Target, the heme biosynthesis protein HemY from a Tissierellia bacterium: MLINTTKETVDEIKKVIEEYPEEGSCVRIFLAGMGCSGPAFGLALDERGEKDLYYESEGQGFVMESSFYEEYGDFNIEYADGGYIVRPVNAPAAFNGCASCAGGCN
Starting binder, a nanobody, numbered sequentially along the chain as shown: QVQLVESGGGVVQTGDSLMLSCTVSGHTFSKLSIGWFRQTPRKQREFVAAITRIRDNTIYGNSVKGRFTVSRDNAKNMVYLRMNSLKPEDTAVYFCAVTGRPLLAGFYPETFDYWGQGTQVTVSS

In silico complex, binder last:
């Protein structure tokens, strides 16, 4: 499991974790919903569980369930314009709705 | 038990402003992320705006960015949606929703646990 990210993104995450240490020390990548253009992904603070794969990038831990990784593979994560962009490395570029938050089909 | 009550909906004209309120009870309000969603009869529920429990970060859907502002008052257990420069396309039932999950991203209906009953906003041309 690899998580492609930037030092700027990791620095922002570390600030958040430092402020909210009770919420977890890792960032979890997960399936947030199904949109018209396919799966939509989310990020949450969490701790590593028994079913998780773990990857450390720039000193920040990332987790996802092993079954989730088998389905979606490696991820790109970038903090930009006050939000996080979460995309599989091998996903189609087509994306419906807001990059960080829109869901649902018409 | 968590309860959400929206208020402030109504009928307004194109270009008007309106403020919606959501009162949240039955949970520690400061430990919730709160989102606003909207729905028209022919369409699925659309994300409008959120204010996260993490750093009170505000996030907006592309169709409302620059026109709408979400804010919260922890002392009153209330979240607000100020809607400026309203258009007929903004006509919908507006729902507030909450999650205790410490989300950084992924504000979809499926990630929210509790929902209000909705309040109607109608924008006349």
């Amino acid at each position: 499991m690899l998580i492609n990210t930037t030092k700027e993104t990791v620095d922002e995450i570390k600030k958040v974790i430092e402020e909210y240490p009770e919420e977890g020390s890792c960032v979890r990548i997960f399936l947030a919903g199904m949109g018209c253009s396919g799966p939509a992904f989310g990020l949450a603070l969490d701790e590593r569980g028994e079913k998780d794969l773990y990857y450390e990038s720039e000193g920040q831990g990332f987790v996802m369930e092993s079954s989730f990784y088998e389905e979606y593979g490696d991820f790109n994560i970038e903090y930009a314009d006050g939000g996080y962009i979460v995309r599989p490395v091998n996903a189609p570029a087509a994306f419906n709705g807001c990059a960080s938050c829109a869901g649902g089909c018409n | 038990q968590v309860q959400l009550v929206e208020s402030g909906g109504g009928v307004v004209q194109t270009g008007d402003s309106l403020m919606l309120s959501c009162t949240v009870s039955g949970h520690t309000f400061s430990k919730l992320s709160i989102g606003w969603f909207r729905q028209t009869p022919r369409k699925q529920r659309e994300f409008v705006a959120a204010i996260t429990r993490i750093r009170d970060n505000t996030i907006y859907g592309n169709s409302v960015k620059g026109r709408f502002t979400v804010s919260r008052d922890n002392a009153k257990n209330m979240v607000y949606l100020r809607m400026n420069s309203l258009k007929p396309e903004d006509t919908a039932v507006y729902f507030c929703a909450v999650t205790g999950r410490p989300l950084l991203a992924g504000f979809y209906p499926e990630t929210f646990d509790y929902w209000g009953q909705g309040t109607q906003v109608t924008v006349s041309s």
All structures and outcomes here are computed, not measured, so each stated effect on binding is a prediction and may be wrong.

Step 1. The starting design takes two CDR3 mutations, L103G and G106E. What happens to binding?

Prediction: the mutant is far less likely to bind, by the model, and the start stays the running best. In the start, L103 packs against target F30, while G106 only grazes target A32, F41 and G42. With both mutations, the model no longer settles on a reliable pose. Glycine has no side chain to cover F30, which may contribute, but the step cannot separate that from the new charge at 106.

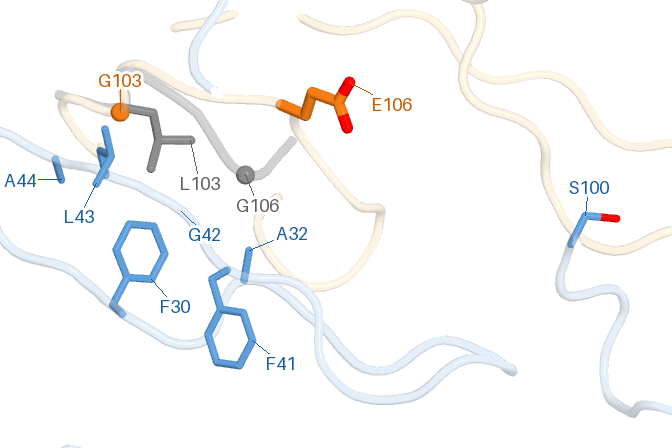
Close-up of L103G and G106E near target F30, A32, F41 and L43, with old side chains gray, new ones orange and target residues blue. Only one of the repeated predictions is pictured each time, with dashes for its possible hydrogen bonds; the text counts only contacts that most of the models share.

Step 2. The start now takes R53V in CDR2, with A105L and G106T in CDR3. Does the design gain or lose?

Prediction: predicted affinity is much lower, so the start is still the running best. R53 forms a salt bridge with target E23. A105 packs on target L43 and shares a backbone-to-backbone hydrogen bond with it, and G106 again makes only light contact. The mutant yields no dependable pose. Valine is uncharged and cannot keep the salt bridge, a likely part of the loss, though the two CDR3 mutations may matter as much.

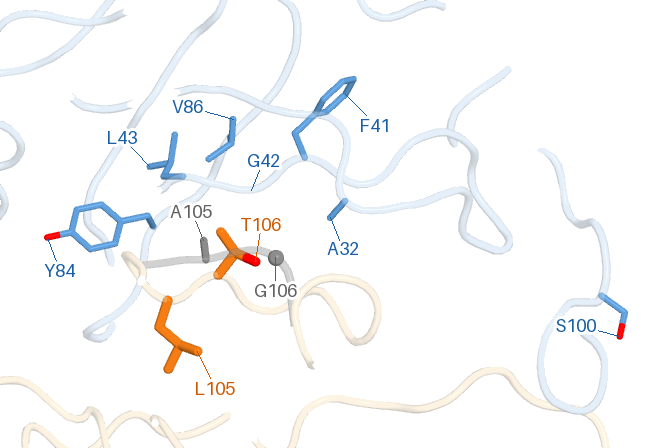
Close-up of A105L and G106T near target A32, F41, L43 and Y84.

Step 3. Three mutations go into the start: I54F in CDR2, and R101I and L104W in CDR3. Is the larger, more nonpolar set an improvement?

Prediction: the set is predicted to weaken binding greatly, and the start is kept. Yet several contacts grow. F54 keeps I54's packing on target V16 and Y20 and adds L45. W104 keeps the backbone hydrogen bond to L43 and the packing on L43, L45 and Y84, and adds I13, V16 and V27. On the other side, I101 loses R101's packing on target F30, R55 loses its salt bridge with target E12, and P102 no longer packs on E23. The lost charge pairing may count against the design, but the contacts do not fully explain so large a drop.

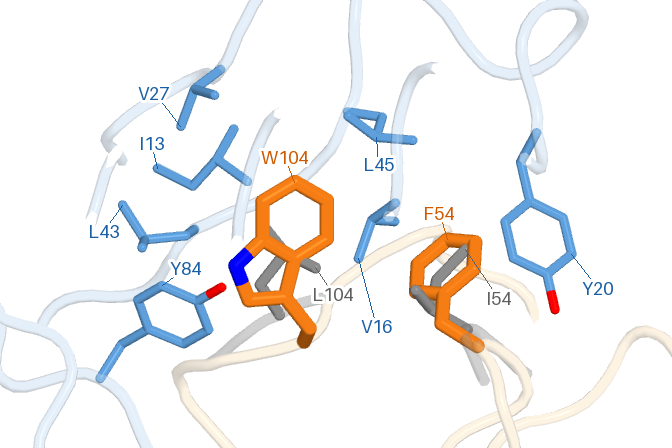
Close-up of I54F and L104W near target I13, V16, Y20, V27 and L45.

Step 4. The start takes G106P and Y108H, both in CDR3. How does it fare?

Prediction: the model rates this version far less likely to bind, and the start remains the running best. Y108 packs on target A32 and A40, while G106 touches its neighbors only lightly. After the mutations, the pose cannot be trusted. Histidine is smaller and more polar than tyrosine, so it may cover the two alanines less well. Proline's part is not isolated.

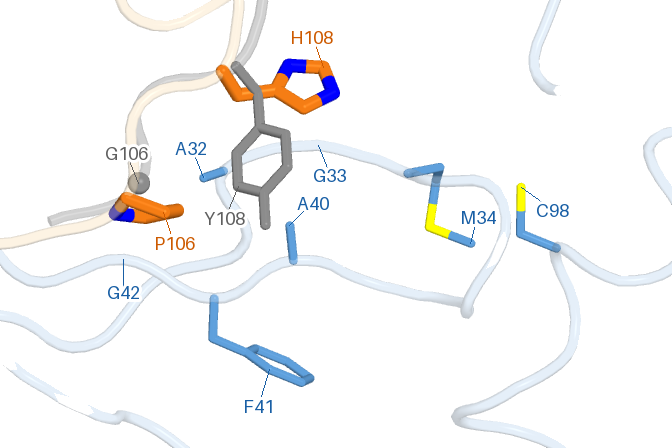
Close-up of G106P and Y108H near target A32, G33, A40 and F41.

Step 5. Two neighboring CDR2 residues of the start change: R53Q and I54L. Better or worse?

Prediction: this pair is predicted to strengthen binding, and it becomes the running best. Q53 replaces the salt bridge to target E23 with a hydrogen bond, and its backbone gains a hydrogen bond to Y20. L54 keeps I54's packing on target V16 and Y20 and adds L45. In CDR3, L104 also gains packing on V27. The extra nonpolar contact may help, but the two mutations arrive together and neither can claim the gain.

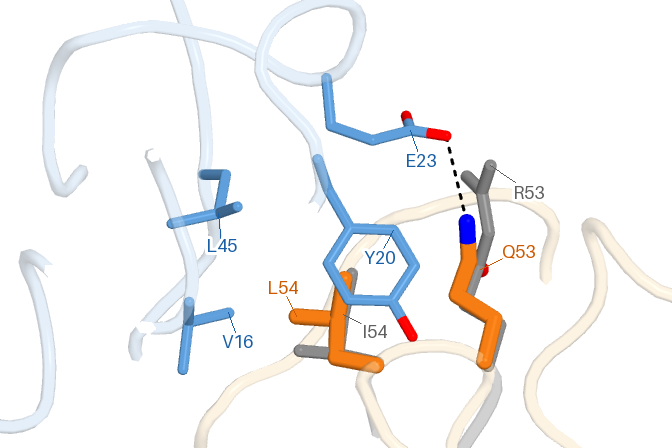
Close-up of R53Q and I54L near target V16, Y20, E23 and L45.

Step 6. The running best, now with Q53 and L54, takes R55G in CDR2 and R101A in CDR3. What follows?

Prediction: predicted affinity is lower, a plain loss rather than a large one, and the running best is unchanged. R55 has salt bridges with target E12 and E19, packs on Y20 and has a backbone hydrogen bond to Y20. G55 keeps only that last bond. A101 gives up R101's packing on target F30, and Q53 loses its hydrogen bond to E23. Removing a positive charge that faces two glutamates is a plausible cause, though R101A may share in it.

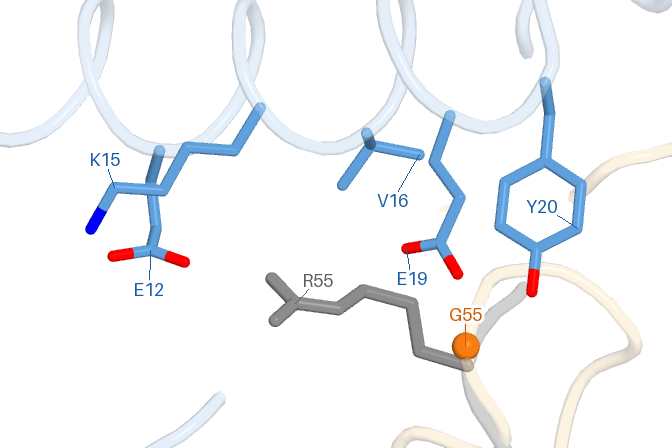
Close-up of R55G near target E12, E19 and Y20.

Step 7. The same running best takes R55Y in CDR2, with L103N and A105S in CDR3. Does it hold up?

Prediction: it is much less likely to bind, by the model, so nothing is carried forward. R55 supplies the salt bridges to target E12 and E19, L103 packs on F30, and A105 packs on and backbone-bonds to L43. In the mutant, none of these can be placed with confidence. Tyrosine lacks arginine's charge, and asparagine is a polar partner for F30. Either could hurt, and A105S is not tested alone.

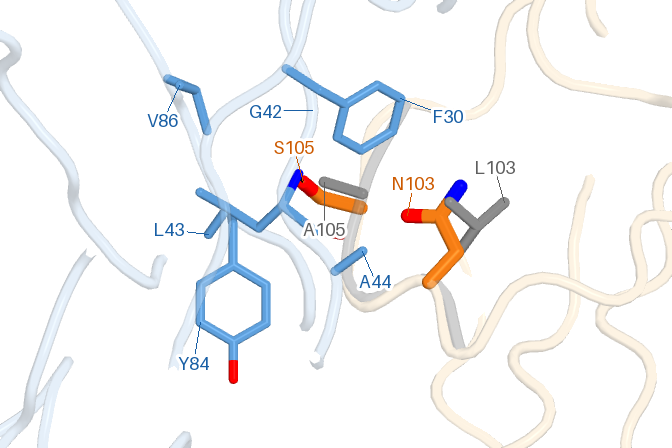
Close-up of L103N and A105S near target F30, L43 and Y84.

Step 8. The running best takes Q53R, which restores the starting residue in CDR2, with T99V and A105S in CDR3. Which way does binding go?

Prediction: the model expects stronger binding, and all three mutations are carried forward. R53 keeps the backbone hydrogen bond to target Y20 and forms a salt bridge with E23 where Q53 had a hydrogen bond. S105 keeps A105's backbone bond to L43 and its packing there. Residue 99 has no steady target contact before or after. Elsewhere, R55 and L104 both gain packing on V16. A positive charge facing E23 may favor the design, but the step does not isolate it.

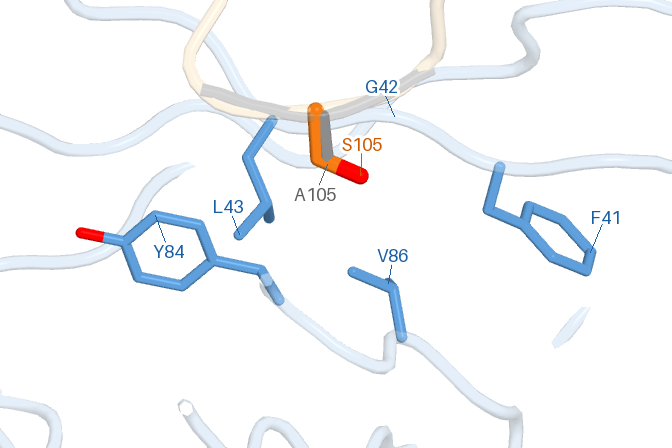
Close-up of A105S near target F41, G42, L43 and Y84.

Step 9. T52R and N57I in CDR2 and L103M in CDR3 are added to the running best. What is the effect?

Prediction: predicted affinity is higher, and this becomes the running best. The direct changes look modest. R52 lightly touches target V16 and Y84, where T52 had no steady contact. I57 loses N57's side-chain hydrogen bond to the backbone of G82. M103 keeps L103's packing on F30, as suits another nonpolar side chain. Nearby, S105 trades its packing on L43 for a side-chain hydrogen bond to the L43 backbone, and F107 gains packing and a backbone-to-backbone hydrogen bond with N106. These shifts may help, but they do not show which mutation matters.

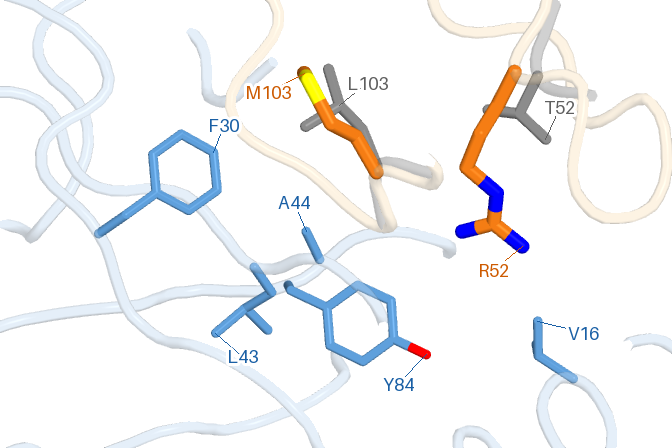
Close-up of T52R and L103M near target V16, F30 and Y84.

Step 10. The running best takes L54I in CDR2, with P102N and S105G in CDR3. Is it improved?

Prediction: binding is predicted to weaken greatly, and the running best stands. L54 packs on target V16, Y20 and L45. P102 packs on E23 and L45 and has a backbone-to-backbone bond with L45. S105 bonds to L43 through both backbone and side chain, and packs on Y84. The mutant gives no pose worth relying on. Glycine cannot supply the side-chain hydrogen bond, one possible cause among three mutations.

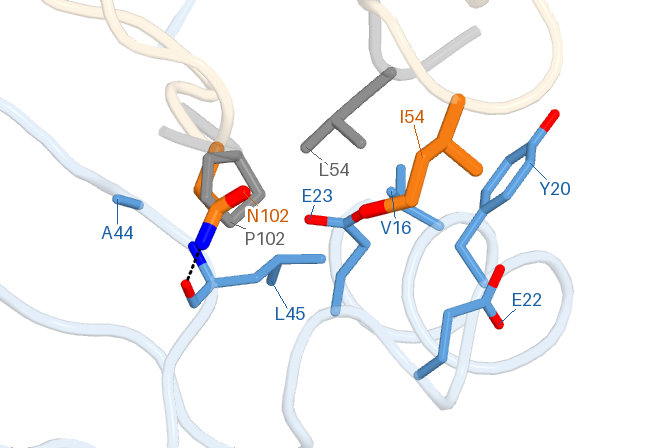
Close-up of L54I and P102N near target V16, Y20, E23 and L45.

Step 11. L54I and P102N are tried on the running best again, this time with L104I in CDR3. What now?

Prediction: the design is far less likely to bind, by the model, and the running best does not change. I54 packs only on target Y20, losing V16 and L45. N102 keeps L45 but loses the packing on E23. I104 keeps its backbone bond to L43 and most of its packing, swapping V16 for A44. R53 and R55 both lose their backbone hydrogen bonds to Y20, and R55 also leaves V16. T111 gains a side-chain hydrogen bond to the backbone of A32. Thinner nonpolar cover over V16 may be part of the cost.

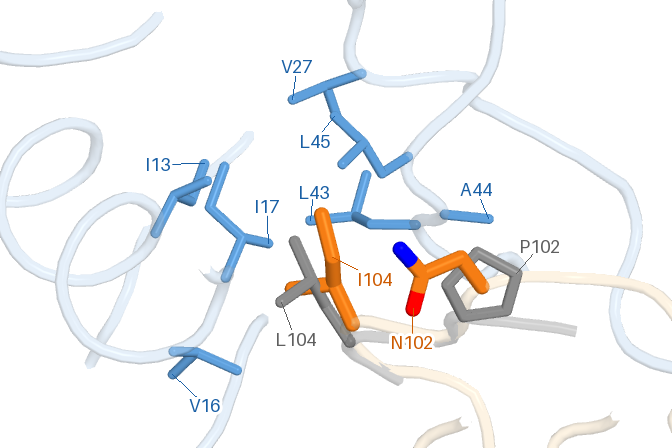
Close-up of P102N and L104I near target V16, V27, A44 and L45.

Step 12. Both CDR2 arginines of the running best change, as R53L and R55G. How does binding respond?

Prediction: predicted affinity falls a long way, and the mutations are dropped. L53 keeps the backbone hydrogen bond to target Y20 and packs on it, but the salt bridge with E23 is gone. G55 barely meets Y20, losing the salt bridge with E19, the packing on V16 and a backbone hydrogen bond. L54, between them, loses V16 and L45. Removing two positive charges that face glutamates is the likeliest reason, though their shares are unknown.

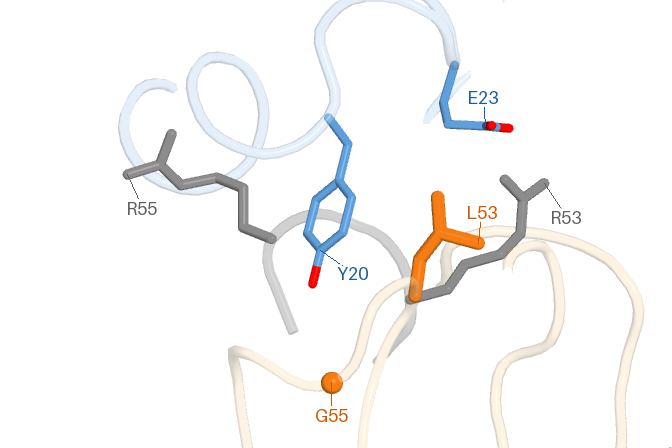
Close-up of R53L and R55G near target Y20 and E23, with the old binder laid onto the new pose.

Step 13. The running best takes R55G in CDR2, with L104I and S105G in CDR3. Does the combination work?

Prediction: it does much worse, by the model, and the running best is retained. R55 holds target E19 by a salt bridge. L104 packs on V16, V27, L43, L45 and Y84, and S105 hydrogen-bonds to L43. With all three changed, the complex has no well-defined pose. The lost charge at 55 may contribute, but this step cannot rank the three.

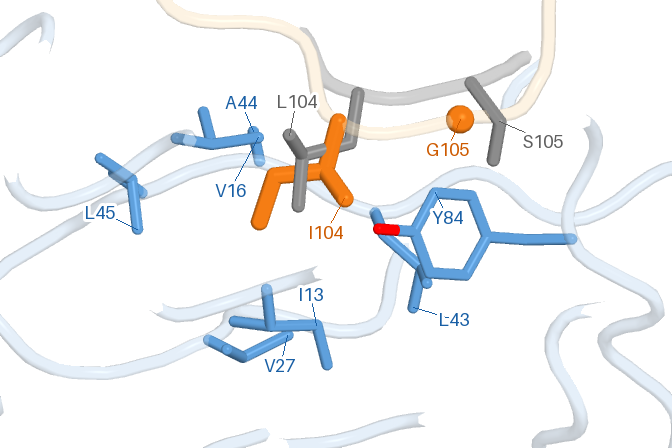
Close-up of L104I and S105G near target V16, V27, L43 and Y84.

Step 14. R55F in CDR2 joins Y108D and T111S in CDR3, all on the running best. What is the result?

Prediction: a large loss in predicted affinity, leaving the running best in place. Y108 packs on target A32, A40, A99, S100 and N106, and its side chain hydrogen-bonds to the backbone of A99. T111 packs on A32, and R55 pairs with E19. The mutant's pose is not dependable. Aspartate is small and charged, a poor substitute for tyrosine's broad packing, while F55 has no charge for E19. Either may be to blame.

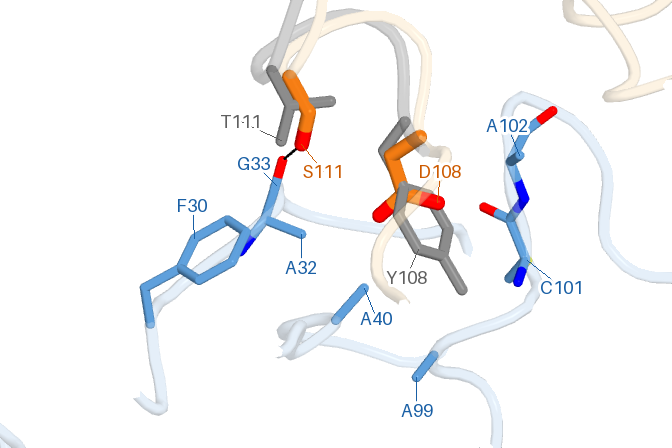
Close-up of Y108D and T111S near target A32, A40, A99 and A102.

Step 15. Three CDR3 mutations enter the running best: P102K, E110V and T111M. Gain or loss?

Prediction: they are predicted to weaken binding severely, and the running best is kept. P102 packs on target E23 and L45, E110 on G33, and T111 on A32. No trustworthy pose remains to show what replaces them. A lysine near E23 might have been expected to suit its charge, so the contacts leave this result unexplained.

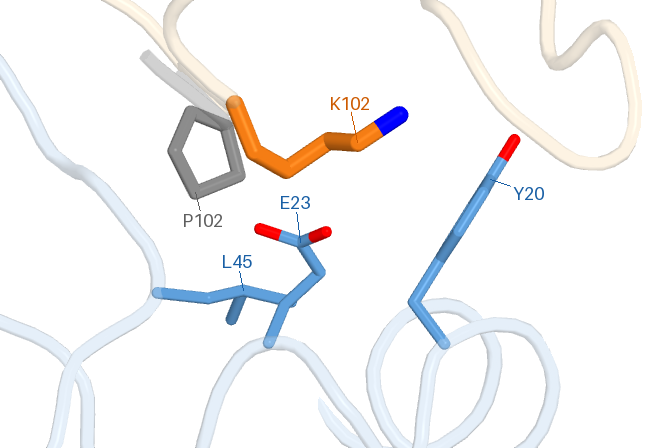
Close-up of P102K near target Y20, E23 and L45.

Step 16. The running best takes I59V in CDR2, with F107Y and Y108W in CDR3. Do these conservative-looking changes pass?

Prediction: the mutant is much less likely to bind, by the model, and is set aside. The binder shifts on the target. V59 still packs on target N106, but Y107 loses F107's backbone hydrogen bonds to N106. W108 gains G33, M34, G35 and A102 while losing A99, S100, N106 and the hydrogen bond to A99. L54 leaves V16 and L45, and framework F47 leaves N106. Tryptophan's greater bulk may not fit where tyrosine does, though F107Y could also contribute.

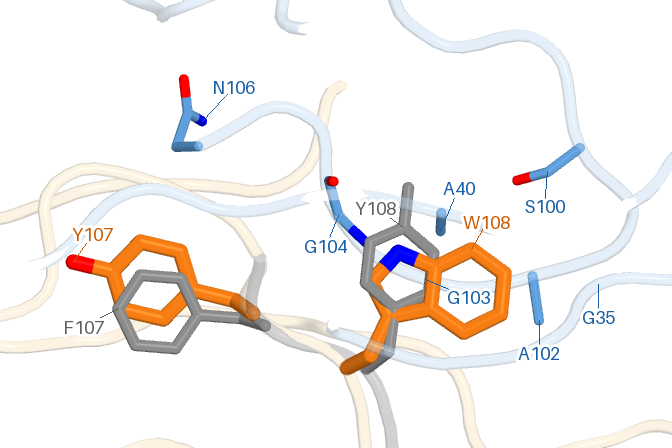
Close-up of F107Y and Y108W near target G35, A40, A102 and N106.

Step 17. P102I, S105N and G106L, all in CDR3, go into the running best. What does the model say?

Prediction: predicted affinity is far lower, and the running best survives. I102 keeps P102's contacts and adds target Y20. N105 hydrogen-bonds through its side chain to the backbones of F41 and L43 but loses its own backbone bond to L43. L106 loses G106's backbone bond to N106. The pose shifts, and L54 again leaves V16 and L45. Leucine's bulk in place of glycine may be part of the cause.

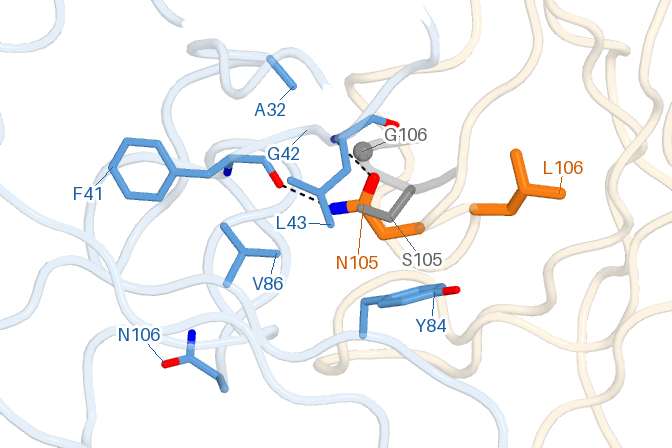
Close-up of S105N and G106L near target F41, L43, Y84 and N106.

The overall best is the design from step 9, predicted to bind far better than the start. It carries T52R, I54L, N57I, T99V, L103M and A105S: QVQLVESGGGVVQTGDSLMLSCTVSGHTFSKLSIGWFRQTPRKQREFVAAIRRLRDITIYGNSVKGRFTVSRDNAKNMVYLRMNSLKPEDTAVYFCAVVGRPMLSGFYPETFDYWGQGTQVTVSS

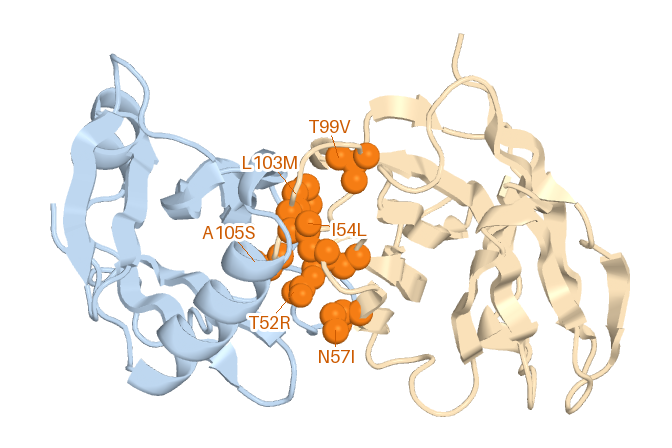
The whole final complex, with the target pale blue, the binder pale orange and the side chains that differ from the start as orange spheres.

What does this target want from a binder? The predictions favor positive charge at binder positions 53 and 55, facing target E23 and E19. Glutamine at 53 was tolerated beside I54L, but every step that put a nonpolar residue at 53, or removed the arginine at 55, lost ground. Between them, leucine at 54 suits the nonpolar patch of V16, Y20 and L45.

In CDR3, position 103 calls for a nonpolar side chain against F30: leucine and methionine both serve, while glycine and asparagine appear only in losing steps. Leucine at 104 fills the patch around V16, V27, L43, L45 and Y84, and neither tryptophan nor isoleucine came through there. Alanine or serine works at 105, beside L43. Proline at 102, glycine at 106 and tyrosine at 108 are best left alone. Every replacement tried at them sat in a step with a large loss, including the aromatic tryptophan at 108.

These cautions keep some doubt, because every step combined mutations and none was tested alone. The predictions advise against giving up the charges that face the glutamates, putting polar or missing side chains against F30, and adding bulk at 106. They also warn that more contacts do not guarantee a better design, as step 3 shows.